User: The target is the DNA/RNA-binding protein Alba: MAEKINETGKKKDDNVIFVGKKGVMAYVLATVTQFNESDEVVIKARGRSINRAVDVAEIVRNRFVVGAVPSVEIGTEEIKGDDGTVNVSTIEITLTKI
The starting binder is a nanobody: EVQLVESGGGLVQPGRSLTLSCAASGFTVSSAMMTWYRQAPGKQRELVAFIYLGAIQYADSVKGRFTISRDNAKNSIYLQMNSLRPEDTALYYCAADIETPDDDRAVYEYWGQGTQVTVSS

Structure prediction before any mutation:
Amino acid sequence: MAEKINETGKKKDDNVIFVGKKGVMAYVLATVTQFNESDEVVIKARGRSINRAVDVAEIVRNRFVVGAVPSVEIGTEEIKGDDGTVNVSTIEITLTKI
Amino acid sequence: EVQLVESGGGLVQPGRSLTLSCAASGFTVSSAMMTWYRQAPGKQRELVAFIYLGAIQYADSVKGRFTISRDNAKNSIYLQMNSLRPEDTALYYCAADIETPDDDRAVYEYWGQGTQVTVSS
Repeated sequence: MAEKINETGKKKDDNVIFVGKKGVMAYVLATVTQFNESDEVVIKARGRSINRAVDVAEIVRNRFVVGAVPSVEIGTEEIKGDDGTVNVSTIEITLTKI
Repeated sequence: EVQLVESGGGLVQPGRSLTLSCAASGFTVSSAMMTWYRQAPGKQRELVAFIYLGAIQYADSVKGRFTISRDNAKNSIYLQMNSLRPEDTALYYCAADIETPDDDRAVYEYWGQGTQVTVSS
């Protein structure tokens, strides 16, 4: 594909779904809709939302974009609060359409 | 208690139309992601169309020929199938994905028994 040269970074957030407080099926719809424009969608979550992100990815790849290949990256983020730093677990699930 | 009952399948000639129905009980179709799938002999089950809230999507192979719709008063969804082709021959399933409203947000998946569509000269 043609290389991106504009001021925007190499990795665009337009194919990223941040899983938060909405229902699972809302994120499923968002992910499926993004696949109309991309061959790759990244599902990100942290903390308690991690379980929801896994549910989203599994529903999408088994029911709606069948055959999409998952790639999972786990991590830790530091969040600064009033009482110092709190570590929170993170997940990035990349679904790639073949 | 949740049930999905498909109907409207049959044997039709190529180029003709059929309407499939899926009657739901035990939940409200307007609150679920409702999906039509099909499976031909020897092939994997494939998504045909879904409707969720205000969004509708179709598989590329049926765009322009099939229309999914929802009737909240009858708690049912429909698949209008026009310009049928032999390749549309399959067992057609209605499926529902229902999310619990509580904190666990579990998604429960339900399937009907299927209705056969055969397109043949």
Where do they meet?

Model: On a mostly helical face of Alba. The binder's CDR1 and CDR2 cover a hydrophobic patch formed by target M25, L29, V32 and F64, while CDR3 reaches target G23, V24, M25, I59 and R63. Framework residues also meet target R63 and F64. Numbering is sequential along each chain, not an antibody scheme. All structures and outcomes here are computed, with no lab measurement behind them.

User: If the first trial made R105→Q and V107→Q in the binder's CDR3, would binding suffer?

Model: Yes, predicted binding suffers. In the starting binder, R105 lies against target G23, near the like-charged R52, and V107 against target V24, M25 and I59. The variant cannot be placed reliably. Polar glutamine may suit valine's hydrophobic surroundings poorly, but the two mutations are not separated.

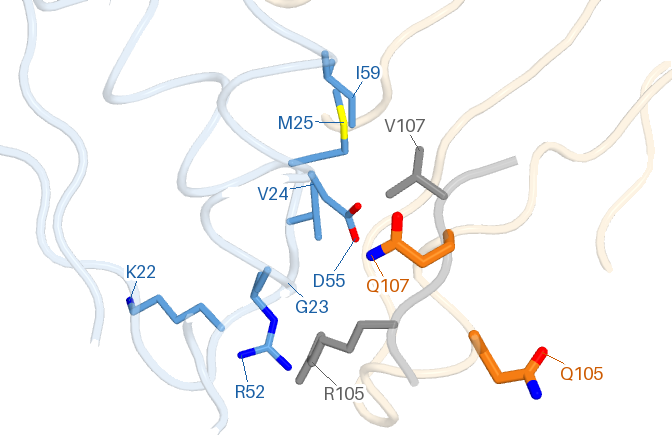
R105→Q and V107→Q near target G23, V24, M25, R52 and I59, with old side chains gray, new ones orange and target residues blue. Dashes in these pictures mark polar contacts in a single prediction; the description keeps to bonds found in a majority of the models.

User: Were the binder to carry D97→V and E99→I in CDR3, how would it fare?

Model: Likely worse than the start. D97 forms a salt bridge with target R63 and touches M25, while E99 hydrogen-bonds to the backbone of target V24 and M25. Neither new side chain can make such polar bonds, and no dependable pose emerges.

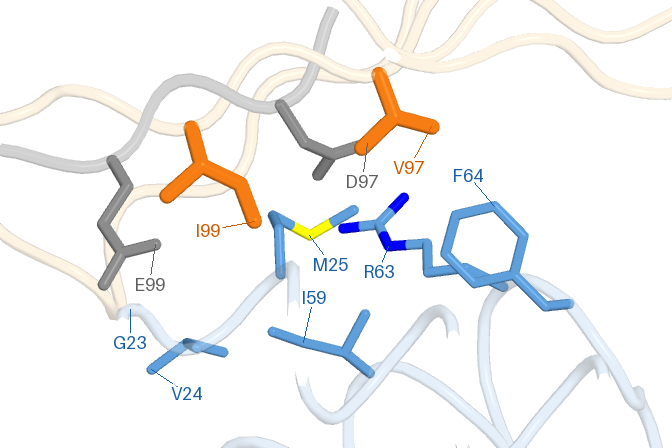
D97→V and E99→I with target G23, V24, M25 and R63.

User: Is it true, as my colleague thinks, that D103→P in CDR3 weakens binding?

Model: No, the variant is predicted to bind more strongly and becomes the running best. D103 has no stable target contact; proline only grazes target N51, and binder E99 stops packing against target V24. The contacts do not explain the gain, though proline may stiffen the loop in a useful shape.

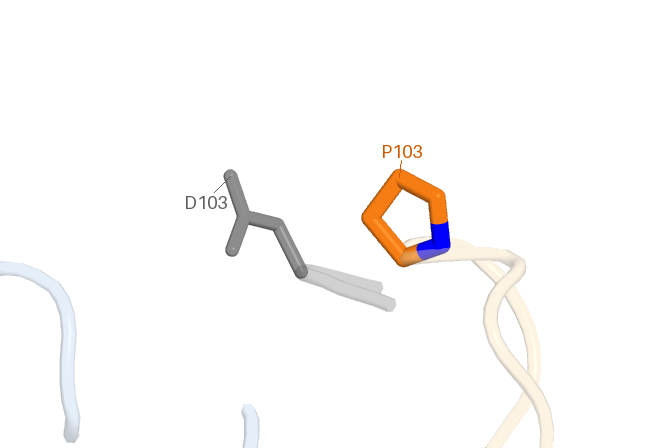
D103→P, with the old binder laid onto the new pose and no target residue near enough to draw.

User: Real talk, is D97→K bad news for binding?

Model: Yes, predicted binding falls sharply. Aspartate pairs with target R63, whereas the lysine variant has no trustworthy pose. Putting a positive charge beside that arginine probably turns attraction into repulsion.

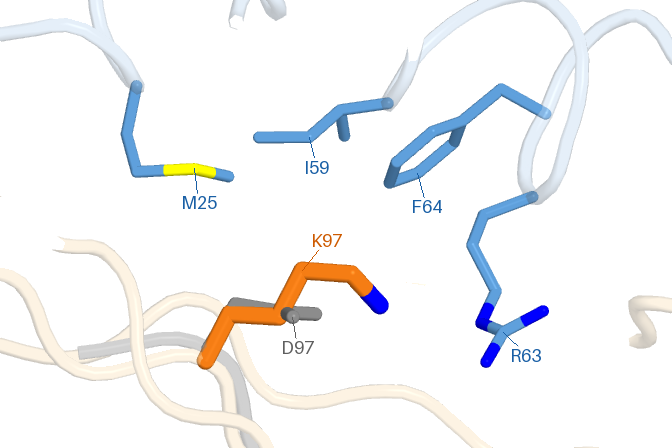
D97→K with target M25, I59, R63 and F64.

User: Would A106→N in CDR3 hurt how the binder sticks?

Model: Yes, it is predicted to hurt badly. In the running best, A106 rests against target D55; with asparagine, the binder's placement is uncertain. There may be room for little more than alanine's methyl group.

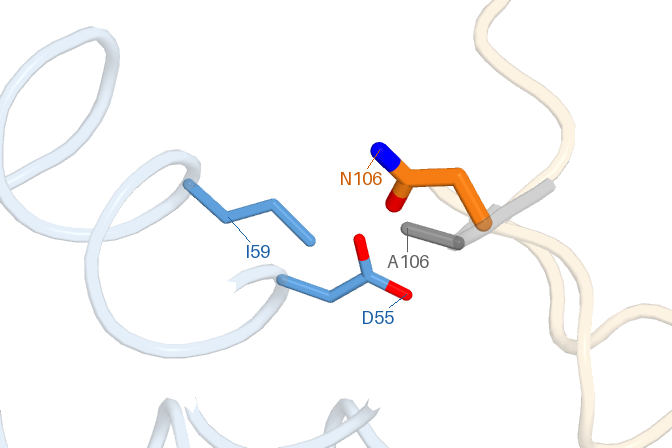
A106→N with target D55 and I59.

User: Characterise the effect of E99→M.

Model: Strongly unfavorable in the prediction. E99 touches target G23 and M25 and hydrogen-bonds to the backbone of V24 and M25; the variant has no settled pose. A target helix begins there, so glutamate plausibly caps its exposed backbone NH groups, which methionine is ill suited to do.

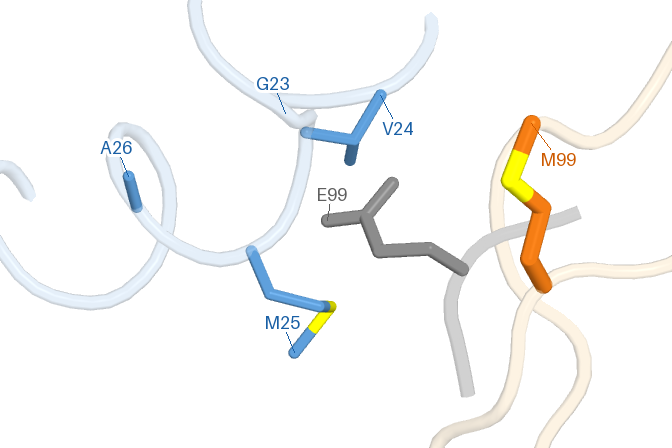
E99→M, laid onto the earlier design's pose, with target G23, V24, M25 and A26.

User: If E99→M and A106→R were made together, would binding suffer?

Model: Yes, modelled binding suffers greatly. No reliable pose shows anything replacing E99's backbone bonds or A106's contact with target D55. Arginine could in principle pair with that aspartate, but it does not rescue the methionine variant.

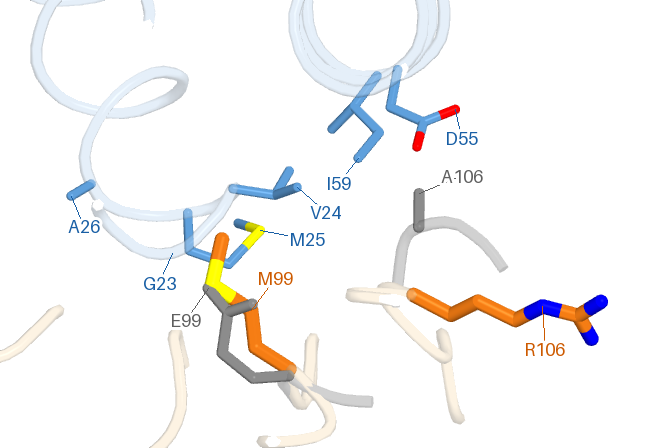
E99→M and A106→R, laid onto the earlier design's pose, with target V24, M25, D55 and I59.

User: With I98→V and T100→S in CDR3, how would the binder compare with the running best?

Model: Likely better, and both mutations are carried forward alongside P103. Neither position holds a lasting target contact before or after, so contacts offer no explanation. Smaller neighbors might help binder E99 settle, but neither mutation can be credited alone.

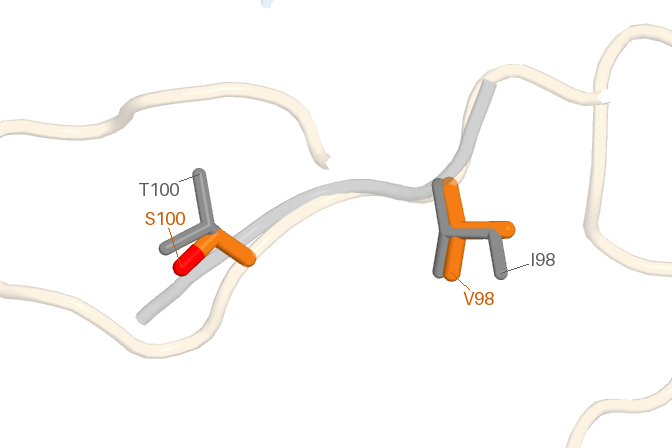
I98→V and T100→S, with no target residue close enough to draw.

User: My colleague expects Y52→K in CDR2, together with E99→D, to bind more poorly. Is that so?

Model: Yes, far more poorly, by prediction. Y52 lies against target M25 and L29, and E99 bonds to the target backbone; the variant cannot be positioned with confidence. Lysine brings charge to a hydrophobic patch, and aspartate may be too short to reach the backbone. Either could be responsible.

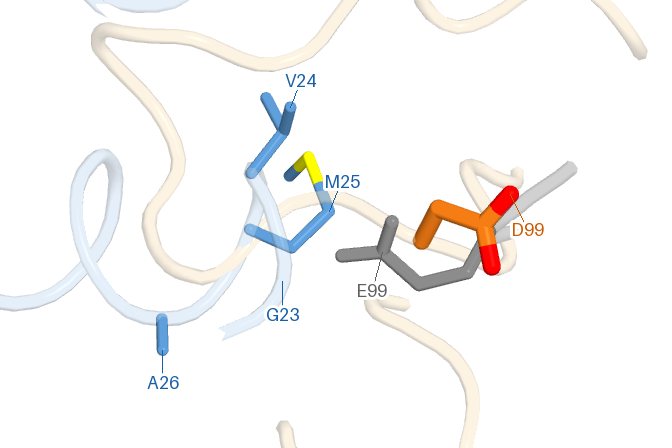
E99→D, laid onto the earlier design's pose, with target G23, V24, M25 and A26.

User: Plainly, is D97→Y bad news?

Model: No, good news: predicted binding rises, and Y97 joins the running best. The salt bridge to target R63 goes, but the ring packs against target M25, R63 and F64. Binder Y37 and W111 lose their packing on R63, and Y37 keeps only its hydrogen bond to that residue's backbone. Negative charge is evidently dispensable at 97, and broad aromatic packing seems to outweigh these losses.

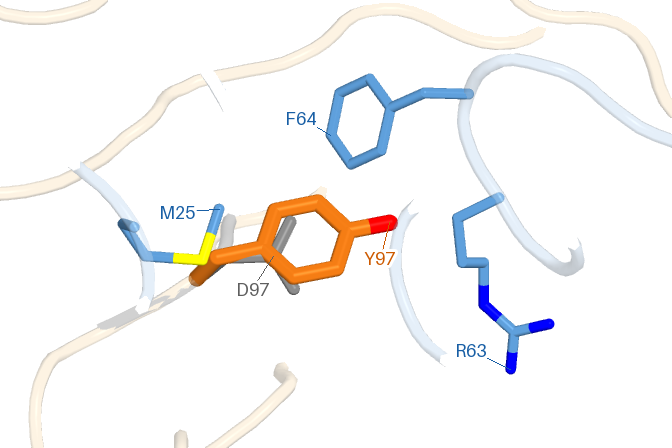
D97→Y with target M25, R63 and F64.

User: Would Q57→K in CDR2 plus E99→Y hurt?

Model: Yes, the pair is predicted to hurt. Q57 hydrogen-bonds to target T33 and N36, which lysine merely brushes. Y99 gives up the backbone bonds and finds no lasting contact. Binder W111 returns to target R63, apparently too little to offset the loss of both polar anchors.

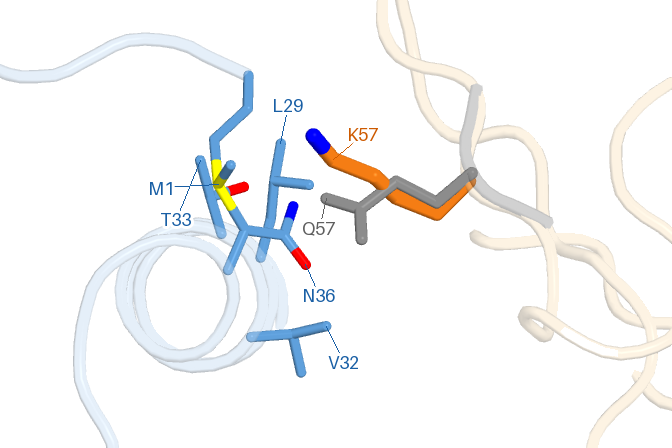
Q57→K with target L29, V32, T33 and N36.

User: Characterise M33→L in CDR1 combined with Y52→T.

Model: Unfavorable: computed binding drops. L33 keeps methionine's contacts with target M25 and F64 but loses L29. T52 only skims target L29, where tyrosine covers both M25 and L29. Thinner coverage of the hydrophobic patch is the likely cause, with each mutation's share unknown.

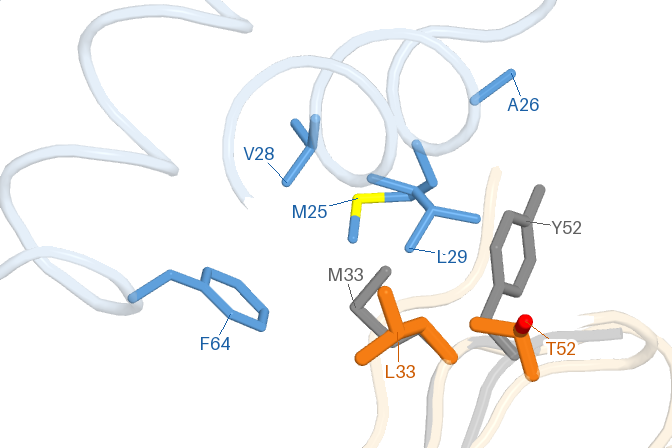
M33→L and Y52→T with target M25, V28, L29 and F64.

User: If T35→Y were made in CDR1, would binding suffer?

Model: Yes, it is expected to suffer severely. Threonine scarcely reaches target F64, and tyrosine packs against it. Binder Y97 also gains target I59 and binder W111 gains target R63, while binder M33 loses target L29. These contacts hardly explain so large a drop; perhaps the bulky ring crowds its neighbors.

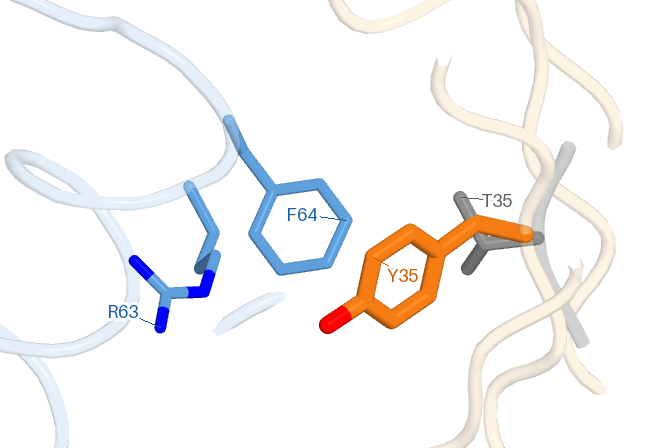
T35→Y with target R63 and F64.

User: Were the binder to carry E99→K and V107→W in CDR3, how would it fare?

Model: Likely worse than the running best. K99 loses the bonds to the backbone of target V24 and M25 and settles on nothing else. W107 keeps target M25 and I59 but trades V24 for D55, and binder M33 picks up target V28. Losing the presumed helix cap would fit the other variants at 99, though tryptophan's own effect is not isolated.

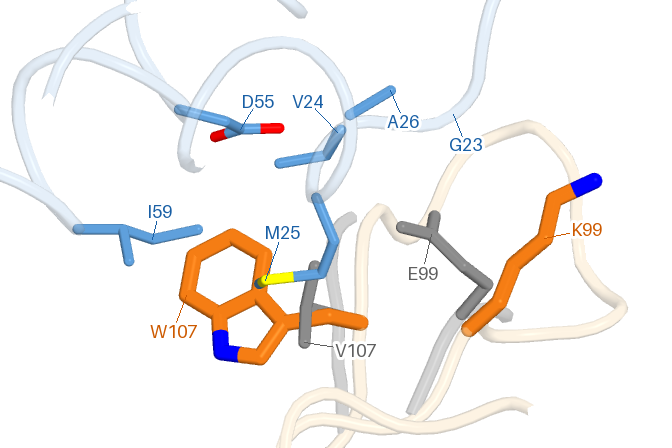
E99→K and V107→W with target G23, V24, M25, D55 and I59.

User: Is it true, as my colleague suspects, that A55→I in CDR2 with E109→Q in CDR3 binds more poorly?

Model: Yes, the prediction agrees with your colleague. Binder position 55 touches target L29 either way. Q109 still lies against target R63, but a hydrogen bond replaces the salt bridge, and binder Q57 loses its bond to target T33. The lost charge, the added bulk or both may matter.

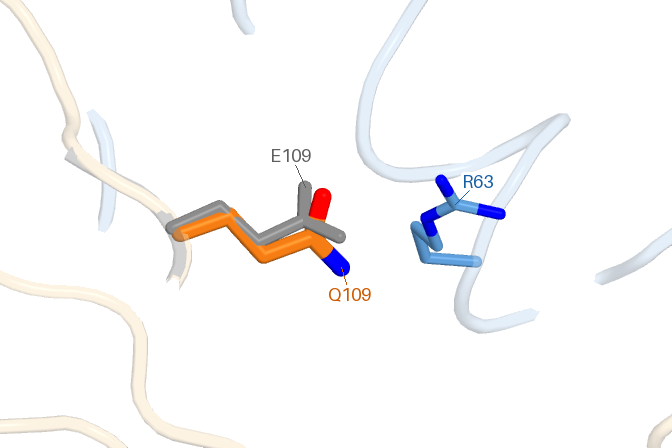
E109→Q with target R63.

User: Frankly, are Q57→Y and E109→Y together bad news?

Model: Yes, predicted binding suffers heavily. Y57 leans on target V32 in place of glutamine's hydrogen bonds to T33 and N36. Y109 stays against target R63 without the salt bridge, and binder E99 loses its bond to the backbone of target M25. The rings seem a poor exchange for these polar links, though neither mutation can be blamed alone.

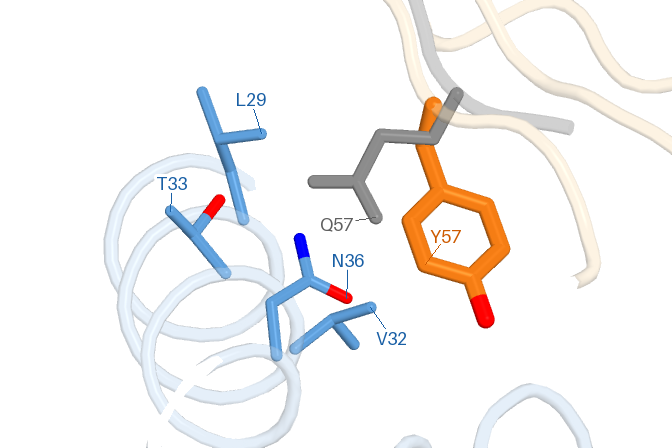
Q57→Y with target L29, V32, T33 and N36.

User: Would E99→R hurt how the binder sticks?

Model: Yes, it is predicted to hurt. Arginine keeps none of glutamate's contacts with target G23, V24 and M25. Nearby, binder A106 gains target V24 while binder V107 loses target I59. Arginine's side chain donates hydrogen bonds, whereas the start of a helix presumably needs an acceptor.

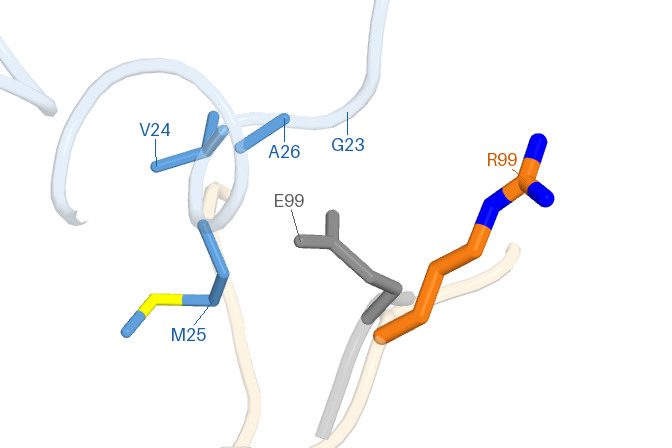
E99→R with target G23, V24, M25 and A26.

User: Characterise the effect of R105→Y in CDR3.

Model: Neutral: computed binding is about the same, and the running best keeps R105. In that design the arginine has no consistent target contact, and tyrosine only just reaches target D55. The position seems peripheral, which hints that V107→Q is the costlier mutation in the first trial, although that trial uses a different background.

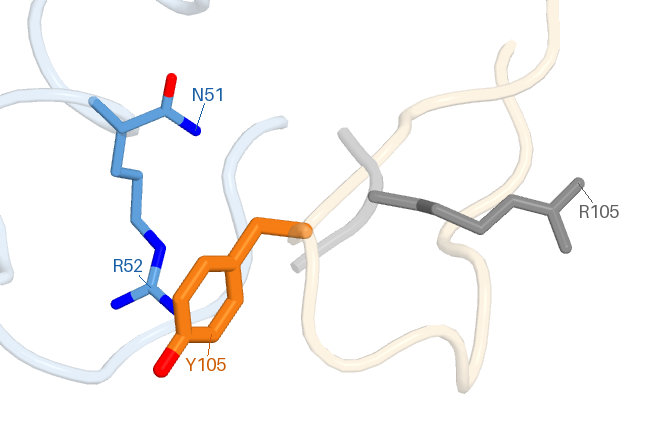
R105→Y with target N51 and R52.

User: If E109→D were made, would binding suffer?

Model: Yes, modelled binding suffers. Aspartate preserves the salt bridge to target R63 but, being one methylene shorter, no longer packs against it. That suggests length matters here, and that negative charge alone is not enough.

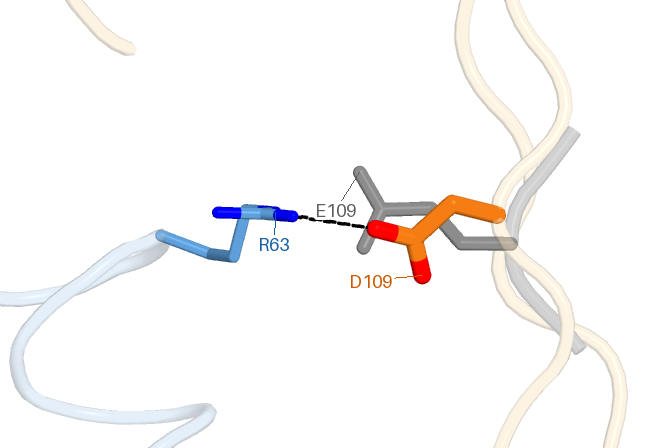
E109→D with target R63.

User: Which design comes out best overall?

Model: The one carrying D97→Y, I98→V, T100→S and D103→P, all in CDR3. It is predicted to bind far better than the start, with moderate confidence in the modelled interface. Its sequence is: EVQLVESGGGLVQPGRSLTLSCAASGFTVSSAMMTWYRQAPGKQRELVAFIYLGAIQYADSVKGRFTISRDNAKNSIYLQMNSLRPEDTALYYCAAYVESPDPDRAVYEYWGQGTQVTVSS

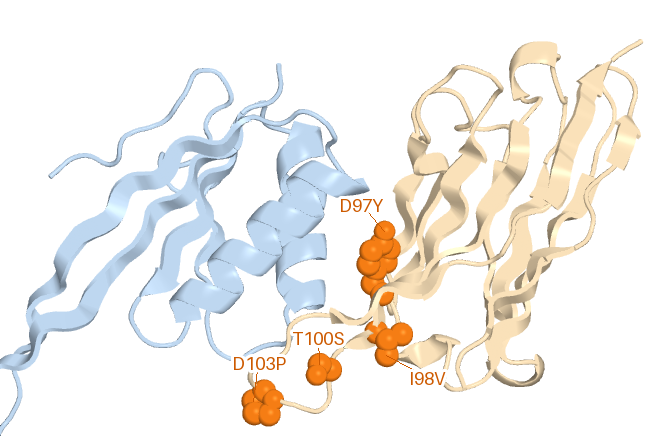
The whole final complex, with the target pale blue, the binder pale orange and the side chains that differ from the start as orange spheres.

User: So what does this target want from a binder?

Model: The predictions favor broad hydrophobic and aromatic cover over target M25, L29, V32 and F64, supplied by binder M33, L47, F50, Y52 and Y97, with binder V107 against target V24, M25 and I59. At binder position 97, tyrosine does better than the salt-bridging aspartate, and lysine does far worse.

Around that core they favor polar anchors. The best supported is binder E99, bonded to the backbone of target V24 and M25: every variant that replaces it fares worse. Binder E109 offers both charge and reach toward target R63. Binder Q57 bonds to target T33 and N36, though it is only ever changed alongside another mutation. Binder P103 and the V98 and S100 pair are also favored despite little or no target contact, possibly because they shape the loop.

The predictions argue against positive charge at binder positions 97 and 99, a shorter side chain at 109, and thinner cover from 33 and 52 together. They also favor keeping binder T35 and A106 small, since the larger side chains tried there come with steep losses.